# Reading an Antibody Interface on the *nem* Operon Repressor

The target is a TetR/AcrR family transcriptional regulator from Micromonosporaceae, the transcriptional repressor for the *nem* operon.

Target sequence: MARTREFDLDTAVDAAMGVFRAKGYEGASMRDLAEATNLGSGSLYAAFGSKEGLYLAALDRYRHGTPPHW

Starting antibody, heavy-chain and light-chain variable domains, each numbered sequentially from its first residue: VH: QVQLQQPGAELVKPGASVKVSCKASGYTSTLAILYWVKQRPGQGLEWIGRIVLNRDDTNYNQKFKGKATLTVDKSSSTAYMQLSSLTSEDSAVYYCAILFTIGDDLYIYWGQGTSVTVSS VL: DIVMTQSQKFMSTSVGDRVSVTCKASQNIDDLVAWYQQKPGQSPKALIYSASTRLSGVPDRFTGSGSGTDFTLTISNVQSEDLAEYFCQQNESIPPTFGAGTKLELK

Co-folded model of the target and the binder:
Amino acid sequence: MARTREFDLDTAVDAAMGVFRAKGYEGASMRDLAEATNLGSGSLYAAFGSKEGLYLAALDRYRHGTPPHW
Amino acid sequence: QVQLQQPGAELVKPGASVKVSCKASGYTSTLAILYWVKQRPGQGLEWIGRIVLNRDDTNYNQKFKGKATLTVDKSSSTAYMQLSSLTSEDSAVYYCAILFTIGDDLYIYWGQGTSVTVSS
Amino acid sequence: DIVMTQSQKFMSTSVGDRVSVTCKASQNIDDLVAWYQQKPGQSPKALIYSASTRLSGVPDRFTGSGSGTDFTLTISNVQSEDLAEYFCQQNESIPPTFGAGTKLELK
């Protein structure tokens, strides 16, 4: 994978949600999240600031992606 | 080279509001996140919140909800933090910091800080 | 909030020495810790993230270690320009919280 490839926030959040749904918040390690998103830990830190930041982004996207009227 | 430009000082009266700017330039990522941090003498560092520079996506420290409002002007890559209902407890140096990656390498740069003084 | 405790407020050392700054989290944060350096009159500079990963341009005499609750920043071959305050920060939870700092002084 090219190192200069542009980061896709929505794709990473969707992948992370899969991990959180499967393992729960505490059960999801940063290694699990890095593997699922195909991003290094530095990129996850840069994009979300914290593990909880990534989790809240995933929850927000899940909620907004469900109702058809938004 | 990456630069974060902040005003050096703001003098404001109790009860007023202040809007602190942080202009980011020289980075190459299409997604960059900007933090705001408060530092009072002897009190250490407190994280206020973050905003995604190309979106108005924010997260806040609960302690600063209602006190701080983070916004971004996407066309100029300038972030703003508005502090409302100012008291002497808001007197501090306020930093912005930008976080982004190139490849797998993380970069973190801080502005020089804005000294906000709340005085009657 | 997760409390990050740096038990040493001041540490004295000499050029060429090895010094270790410690930081303890109030709960398990895996390796989600960063270290910052702040020199007098300057803004903070990031040194380490993910407990042990140096940011680009940080000299290799700065190393980080630890996981869980106990973390260490080690400075080998201390230089005069390393006179600064050092802060740990957790980035597991919102808000990311900082330790109170450890001031490194040269004898």
């Amino acid at each position: 994978m090219a190192r200069t490839r542009e980061f896709d926030l929505d794709t990473a959040v969707d992948a992370a949600m899969g991990v959180f749904r499967a393992k729960g918040y505490e059960g999801a390690s940063m290694r699990d999240l890095a593997e699922a998103t195909n991003l290094g830990s530095g990129s996850l830190y840069a994009a979300f600031g914290s593990k909880e930041g990534l989790y809240l982004a995933a929850l927000d996207r899940y909620r907004h992606g469900t109702p058809p009227h938004w | 080279q990456v630069q974060l430009q902040q005003p050096g000082a703001e003098l404001v009266k109790p009860g007023a509001s202040v809007k602190v700017s942080c202009k980011a330039s020289g980075y190459t990522s299409t997604l960059a996140i900007l933090y705001w941090v408060k530092q009072r003498p002897g009190q250490g560092l407190e994280w206020i919140g973050r905003i995604v520079l190309n979106r108005d996506d924010t997260n806040y420290n609960q302690k600063f909800k209602g006190k701080a409002t983070l916004t971004v002007d996407k066309s100029s890559s300038t972030a703003y933090m508005q502090l409302s209902s100012l008291t002497s407890e808001d007197s501090a140096v306020y930093y912005c910091a930008i976080l982004f990656t190139i490849g797998d390498d993380l970069y973190i740069y801080w502005g020089q800080g804005t000294s906000v003084t709340v005085s009657s | 909030d997760i409390v990050m405790t740096q038990s040493q407020k001041f540490m004295s050392t000499s050029v060429g020495d090895r010094v270790s700054v410690t930081c303890k989290a109030s709960q398990n944060i895996d390796d989600l810790v960063a270290w910052y350096q702040q020199k007098p009159g300057q803004s903070p500079k990031a040194l380490i993230y993910s407990a042990s990963t140096r940011l680009s341009g940080v000299p290799d005499r700065f190393t980080g270690s630890g996981s869980g609750t106990d973390f260490t920043l080690t400075i080998s071959n201390v230089q005069s320009e390393d006179l600064a305050e050092y802060f740990c920060q957790q980035n597991e939870s919102i808000p990311p919280t900082f330790g109170a700092g450890t001031k490194l002084e040269l004898k």

Both the structures and the binding effects described here are computed from models, and no experiment has yet tested them.

## Light-chain CDR3 and its neighbors

### Trial 1

Q: Does binding rise after the light-chain mutation P96L, in CDR3?

A: Yes, it is predicted to rise, and P96L joins the baseline. In the starting design, light-chain P96 has no lasting contact with the target. L96 makes a light contact with target G49 and S50. Leucine's longer, flexible side chain probably lets it reach a surface that proline leaves alone. The new contact is small, so it may not be the whole explanation.

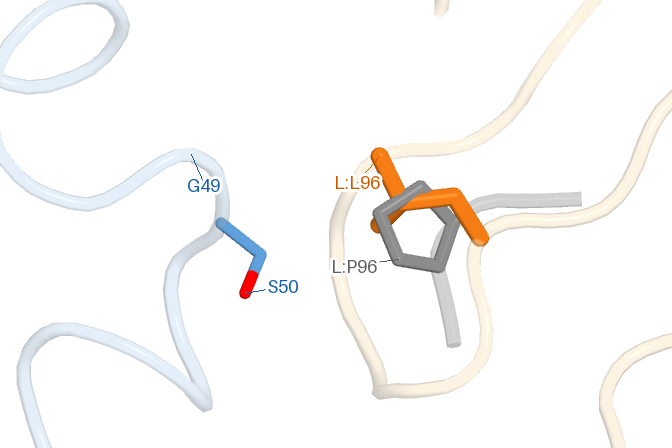
Light-chain P96L beside target G49 and S50, with the old side chain in gray, the new one in orange and the target's residues in blue. Dashes in these pictures mark polar contacts in a single prediction; the discussion ignores those that don't recur across predictions.

### Trial 2

Q: Is the variant carrying heavy-chain I33S (CDR1) and light-chain E92D (CDR3) predicted to bind the target more strongly?

A: Yes, it is predicted to bind more strongly, and both mutations are carried forward. Heavy-chain I33 rests against target A46 and A47. S33 instead hydrogen-bonds to A46, through its own backbone and through its side chain to the target's backbone. Nearby, heavy-chain R50 gains hydrogen bonds to the backbone of target A47 and F48. Light-chain D92 keeps the backbone hydrogen bonds to target Y25 and E52 but loses E92's side-chain bond to Y25. A small polar residue at heavy-chain 33 probably suits the exposed backbone here, though the two mutations aren't separated.

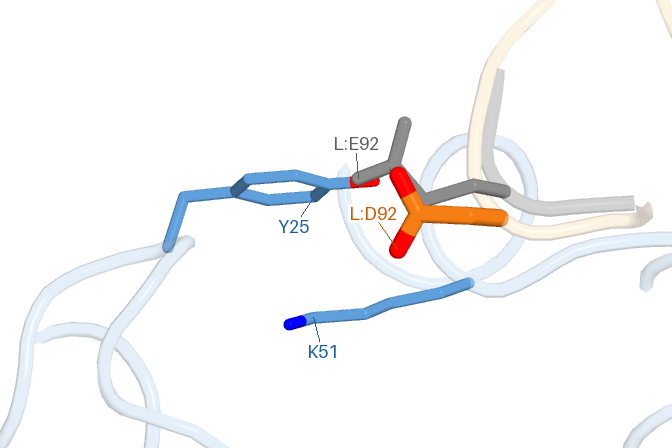
Light-chain E92D beside target Y25 and K51.

### Trial 3

Q: Would you keep or drop the variant with light-chain S93R and I94T, both in CDR3?

A: Either way: predicted binding doesn't shift, so the baseline stays as it was. Light-chain S93 only grazes target Y25 and E52. R93 lies firmly against both and adds a salt bridge with target E26. Light-chain I94 has a backbone hydrogen bond to target E52 and nonpolar contact with it; T94 keeps the bond and swaps that contact for a side-chain hydrogen bond. The extra charge pairing brings no predicted gain, and the contacts don't show why.

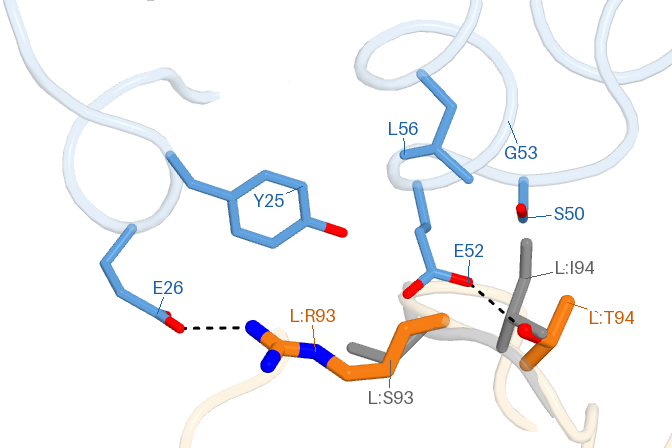
Light-chain I94T and S93R beside target Y25, E26, S50, E52, G53 and L56.

### Trial 4

Q: How do heavy-chain L99F (CDR3), light-chain L32I (CDR1) and light-chain S93L (CDR3) together change binding to the target?

A: They are predicted to leave it about as it is, and the baseline is unchanged. Heavy-chain L99 sits against target A46, while F99 touches it only weakly. Light-chain I32 keeps L32's contacts with target M30 and K51 and adds Y45. Light-chain L93 makes fuller contact with target Y25 and E52 than S93 does. Heavy-chain R50 loses its hydrogen bond to the backbone of A47. These gains and losses may offset one another, but the trial can't show that.

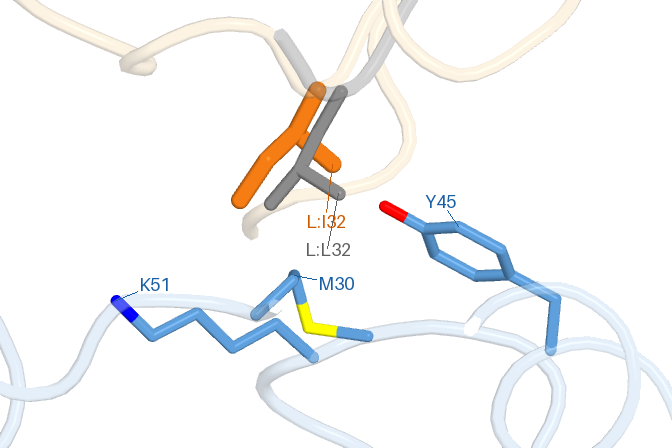
Light-chain L32I beside target M30, Y45 and K51.

## Heavy-chain CDR2 and CDR3

### Trial 5

Q: Does binding rise after heavy-chain V52H (CDR2) and T101S (CDR3)?

A: Yes, a rise is predicted, and the pair enters the baseline. Heavy-chain V52 has only slight contact with target A47; H52 rests against it properly. Heavy-chain T101 touches target S43, and S101 adds a hydrogen bond to it. Heavy-chain D104 also gains a hydrogen bond to the backbone of target G40, and T30 now meets R5. Light-chain N91 loses contact with Y45. Serine, smaller than threonine but still polar, may fit more comfortably beside S43. How the benefit divides between the two mutations is unknown.

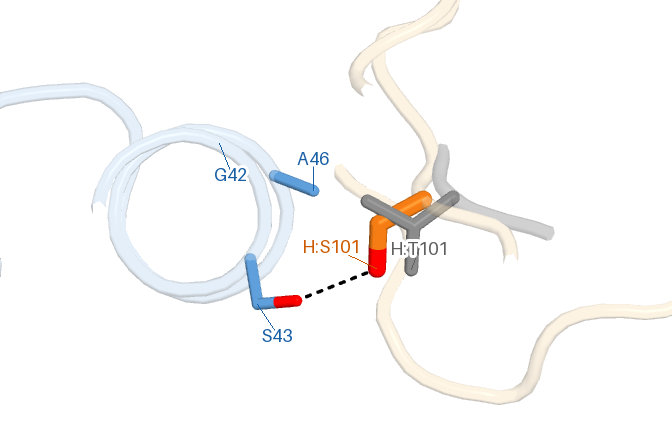
Heavy-chain T101S beside target G42, S43 and A46.

### Trial 6

Q: Is the variant with heavy-chain D104H and L106Q, both in CDR3, predicted to bind the target more strongly?

A: No, it is predicted to bind far more weakly, and neither mutation is kept. Heavy-chain D104 hydrogen-bonds to the backbone of target G40 and to S43; H104 has no lasting contact at all. Heavy-chain L106 lies against target G42 and A46, and Q106 keeps only G42. Swapping nonpolar leucine for polar glutamine probably suits the alanine poorly, but the loss at 104 is just as visible. The trial can't say which costs more.

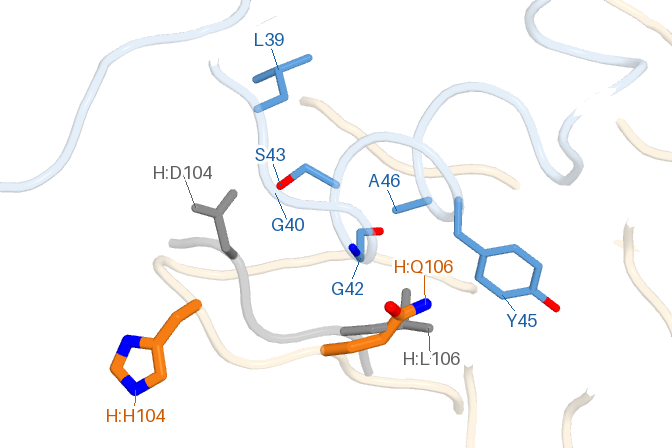
Heavy-chain L106Q and D104H beside target L39, G40, G42, S43, Y45 and A46.

## Heavy-chain CDR1 and the light-chain loops

### Trial 7

Q: Would you keep or drop the variant with heavy-chain L31N (CDR1), light-chain L32M (CDR1) and light-chain N91L (CDR3)?

A: Keep it; binding is predicted to improve, and all three mutations join the baseline. Heavy-chain L31 touches target L9, while N31 turns up against A47. Light-chain M32 keeps L32's contacts with target M30 and K51 but gives up Y45. Light-chain L91 takes up contact with Y45 and retains N91's backbone hydrogen bond with K51. Light-chain S93 also gains a hydrogen bond to Y25. A nonpolar side chain at light-chain 91 probably suits the Y45 ring, but no single mutation can claim the gain.

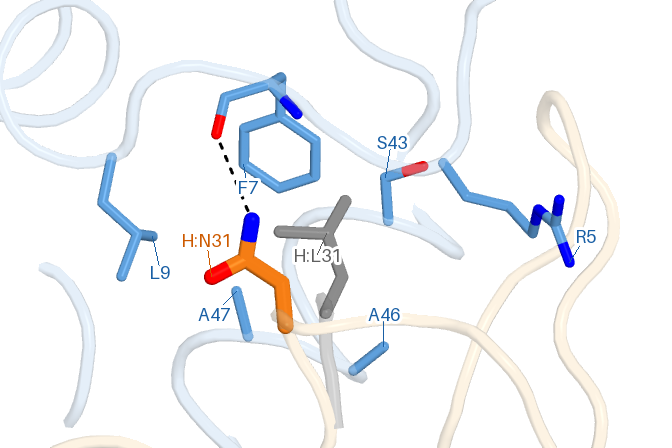
Heavy-chain L31N beside target R5, F7, L9, S43, A46 and A47.

### Trial 8

Q: How does heavy-chain Y35T, in CDR1, change binding to the target?

A: It is predicted to leave binding about as it is, so Y35 stays in the baseline. The side chain of heavy-chain Y35 hydrogen-bonds to the backbone of target G49. T35 is shorter and has no lasting contact with the target. This is a single mutation, so the comparison is clean: that hydrogen bond seems to add little to the prediction.

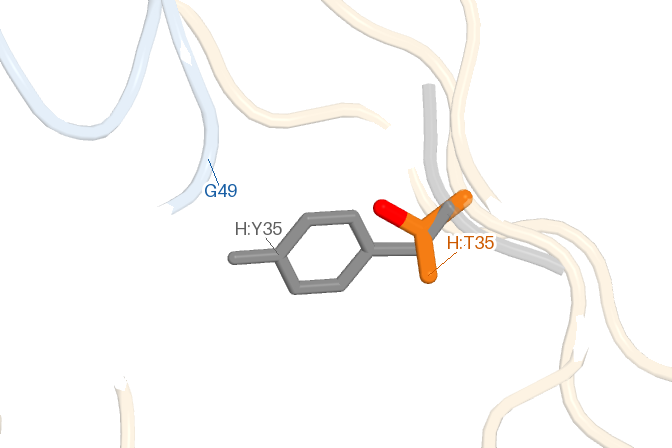
Heavy-chain Y35T beside target G49.

### Trial 9

Q: Does binding rise after heavy-chain T28D (CDR1), heavy-chain I102E (CDR3) and light-chain S93E (CDR3)?

A: No, predicted binding stays about flat, and the baseline holds. Heavy-chain positions 28 and 102 have no lasting target contact before or after, which may be why they matter little here. Light-chain S93 hydrogen-bonds to target Y25; E93 loses that bond but lies against the same residue. One contact replaces another, with no clear net effect.

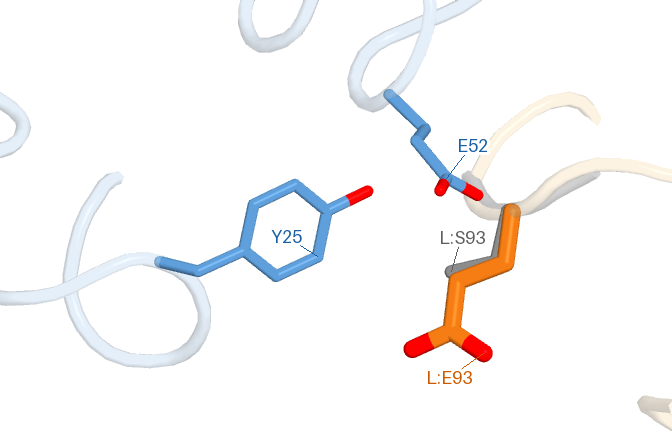
Light-chain S93E beside target Y25 and E52.

## Light-chain framework and heavy-chain CDR3

### Trial 10

Q: Is the variant with heavy-chain N59S (CDR2), heavy-chain F100H (CDR3) and light-chain Y49M (framework) predicted to bind the target more strongly?

A: No, it is predicted to bind more weakly, and the baseline stays. Light-chain Y49 rests against target G42 and Y45, and M49 loses both. Heavy-chain N59 has slight contacts with target F48, G53 and L56 that S59 lacks. Heavy-chain H100 touches A46 as lightly as F100 does. Heavy-chain S101 also loses its contact with S43. Losing the aromatic ring at light-chain 49 is a plausible cause, but not an isolated one.

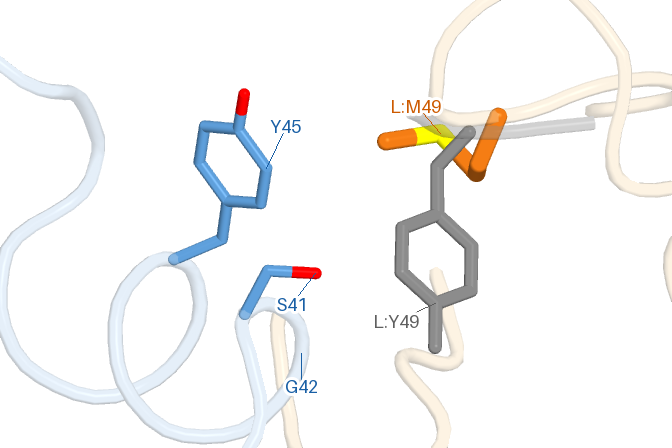
Light-chain Y49M beside target S41, G42 and Y45.

### Trial 11

Q: Would you keep or drop the variant with heavy-chain F100I, in CDR3?

A: Either way: predicted binding doesn't shift, so F100 remains in the baseline. Both F100 and I100 touch target A46 only lightly. Elsewhere, heavy-chain R50 gains contact with target G49 and L99 with Y45, yet neither lifts the prediction. With so little contact at position 100, the change of side chain probably has little to act on.

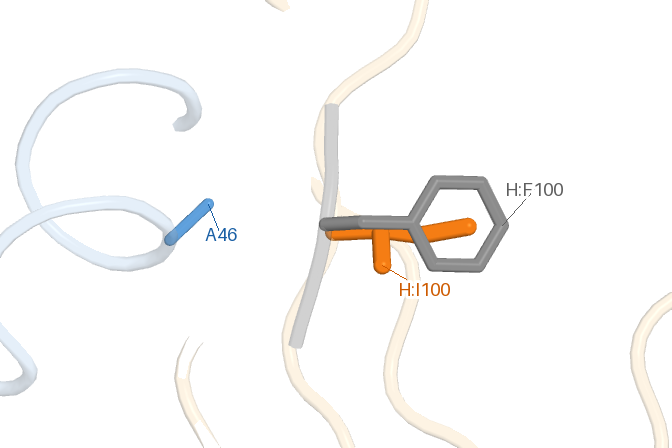
Heavy-chain F100I beside target A46.

### Trial 12

Q: How do heavy-chain F100M (CDR3) and light-chain Q27R (CDR1) together change binding to the target?

A: They are predicted to leave it about as it is, and the baseline is unchanged. Heavy-chain M100 touches target A46 as lightly as F100. Light-chain Q27 has a faint contact with target E26, which R27 turns into a salt bridge between opposite charges. The pairing makes chemical sense, but no predicted gain follows, and the contacts don't explain why.

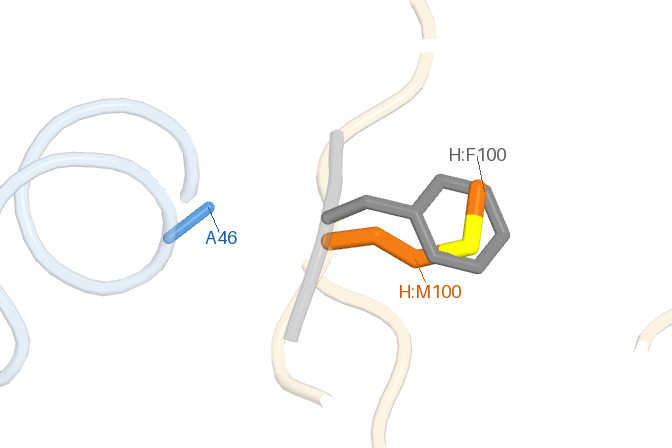
Heavy-chain F100M beside target A46.

## Heavy-chain CDR2 and its surroundings

### Trial 13

Q: Does binding rise after heavy-chain H52T and R55Y, both in CDR2?

A: No, predicted binding stays about flat, and the baseline keeps H52 and R55. Heavy-chain T52 has a weaker contact with target A47 than H52. Heavy-chain R55 touches target L9 and forms a salt bridge with D10. Y55 still touches L9, but replaces the salt bridge with a hydrogen bond to the backbone of A47. That new bond may make up for the lost charge pairing.

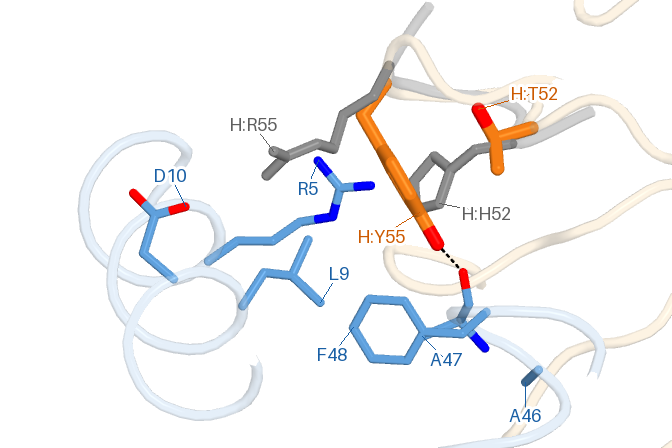
Heavy-chain R55Y and H52T beside target R5, L9, D10, A46, A47 and F48.

### Trial 14

Q: Is the variant with heavy-chain R50Y, R55M (both CDR2) and S101F (CDR3) predicted to bind the target more strongly?

A: No, it is predicted to bind far more weakly, and the baseline stands. Heavy-chain R50 hydrogen-bonds to the backbone of target A47 and F48; Y50 keeps only the contact with F48. Heavy-chain M55 still touches L9 but loses the salt bridge with D10. Heavy-chain F101 lies against S43 and A46, without S101's hydrogen bond to S43. The shared theme is lost polar contact, probably a large part of the cost, though the three mutations can't be ranked.

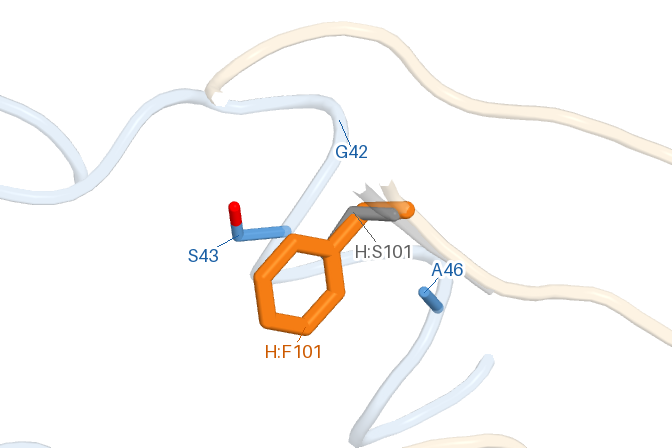
Heavy-chain S101F beside target G42, S43 and A46.

### Trial 15

Q: Would you keep or drop the variant with heavy-chain S33P (CDR1) and light-chain D92A (CDR3)?

A: Drop it; binding is predicted to suffer badly. Heavy-chain S33 hydrogen-bonds to A46 through its backbone, and to the backbone of A46 and A47 through its side chain. P33 has only nonpolar contact with A46, A47 and G49. Heavy-chain R50 loses its contacts with A47 and F48 too. Light-chain A92 keeps the backbone bonds to Y25 and E52 but loses D92's side-chain bond to Y25. Proline's side chain can't hydrogen-bond, which probably hurts at position 33, though D92A may contribute.

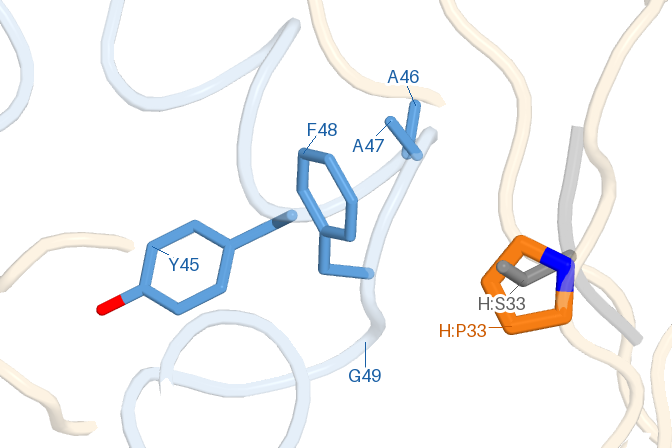
Heavy-chain S33P beside target Y45, A46, A47, F48 and G49.

## The finished design

The overall best is the baseline set in trial 7. It carries heavy-chain L31N, I33S, V52H and T101S, and light-chain L32M, N91L, E92D and P96L. It is predicted to bind far more strongly than the starting antibody.

Final antibody: VH: QVQLQQPGAELVKPGASVKVSCKASGYTSTNASLYWVKQRPGQGLEWIGRIHLNRDDTNYNQKFKGKATLTVDKSSSTAYMQLSSLTSEDSAVYYCAILFSIGDDLYIYWGQGTSVTVSS VL: DIVMTQSQKFMSTSVGDRVSVTCKASQNIDDMVAWYQQKPGQSPKALIYSASTRLSGVPDRFTGSGSGTDFTLTISNVQSEDLAEYFCQQLDSIPLTFGAGTKLELK

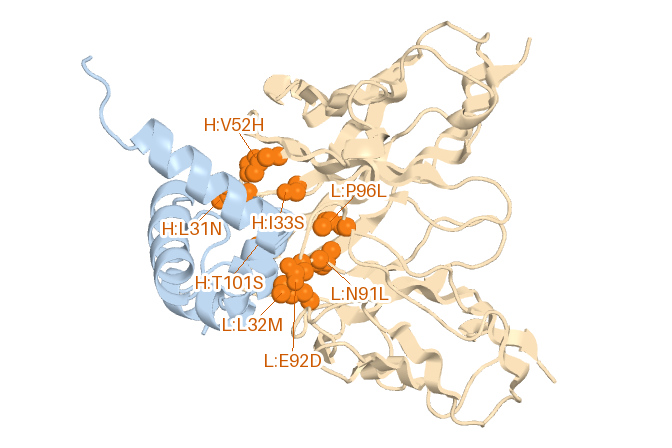
The whole final complex, with the target in pale blue, the binder in pale orange, and the side chains that differ from the start as orange spheres.

## What this target wants from a binder

The predictions favor polar heavy-chain side chains along target residues 43 to 48. At heavy-chain 33, small, polar serine does better than isoleucine or proline, though each comparison includes a second mutation. Arginine at heavy-chain 50 and serine at 101 look worth keeping, since replacing them together, along with R55, is very costly. Heavy-chain D104 and L106 also belong on the protected list, as a pair whose separate shares are unknown.

On the light chain, the predictions favor nonpolar side chains near Y45 and S50. Leucine at 96 has the clearest support, having been tested alone. Leucine at 91 and tyrosine at 49 are reasonable choices with less certain credit. Aspartate at 92 appears in the best design, but its own effect is never isolated.

Some positions look forgiving. Heavy-chain 35 accepts threonine and 100 accepts isoleucine, each tested alone. Light-chain 93 tolerates arginine, leucine and glutamate, and heavy-chain 52 and 55 tolerate threonine and tyrosine together, all in combined trials.

The predictions advise against giving up hydrogen bonds to the target's backbone around A46 to F48, or stripping contacts from heavy-chain CDR3. They also caution against counting on added charge: new salt bridges to target E26 appear in two variants, and neither is predicted to bind better.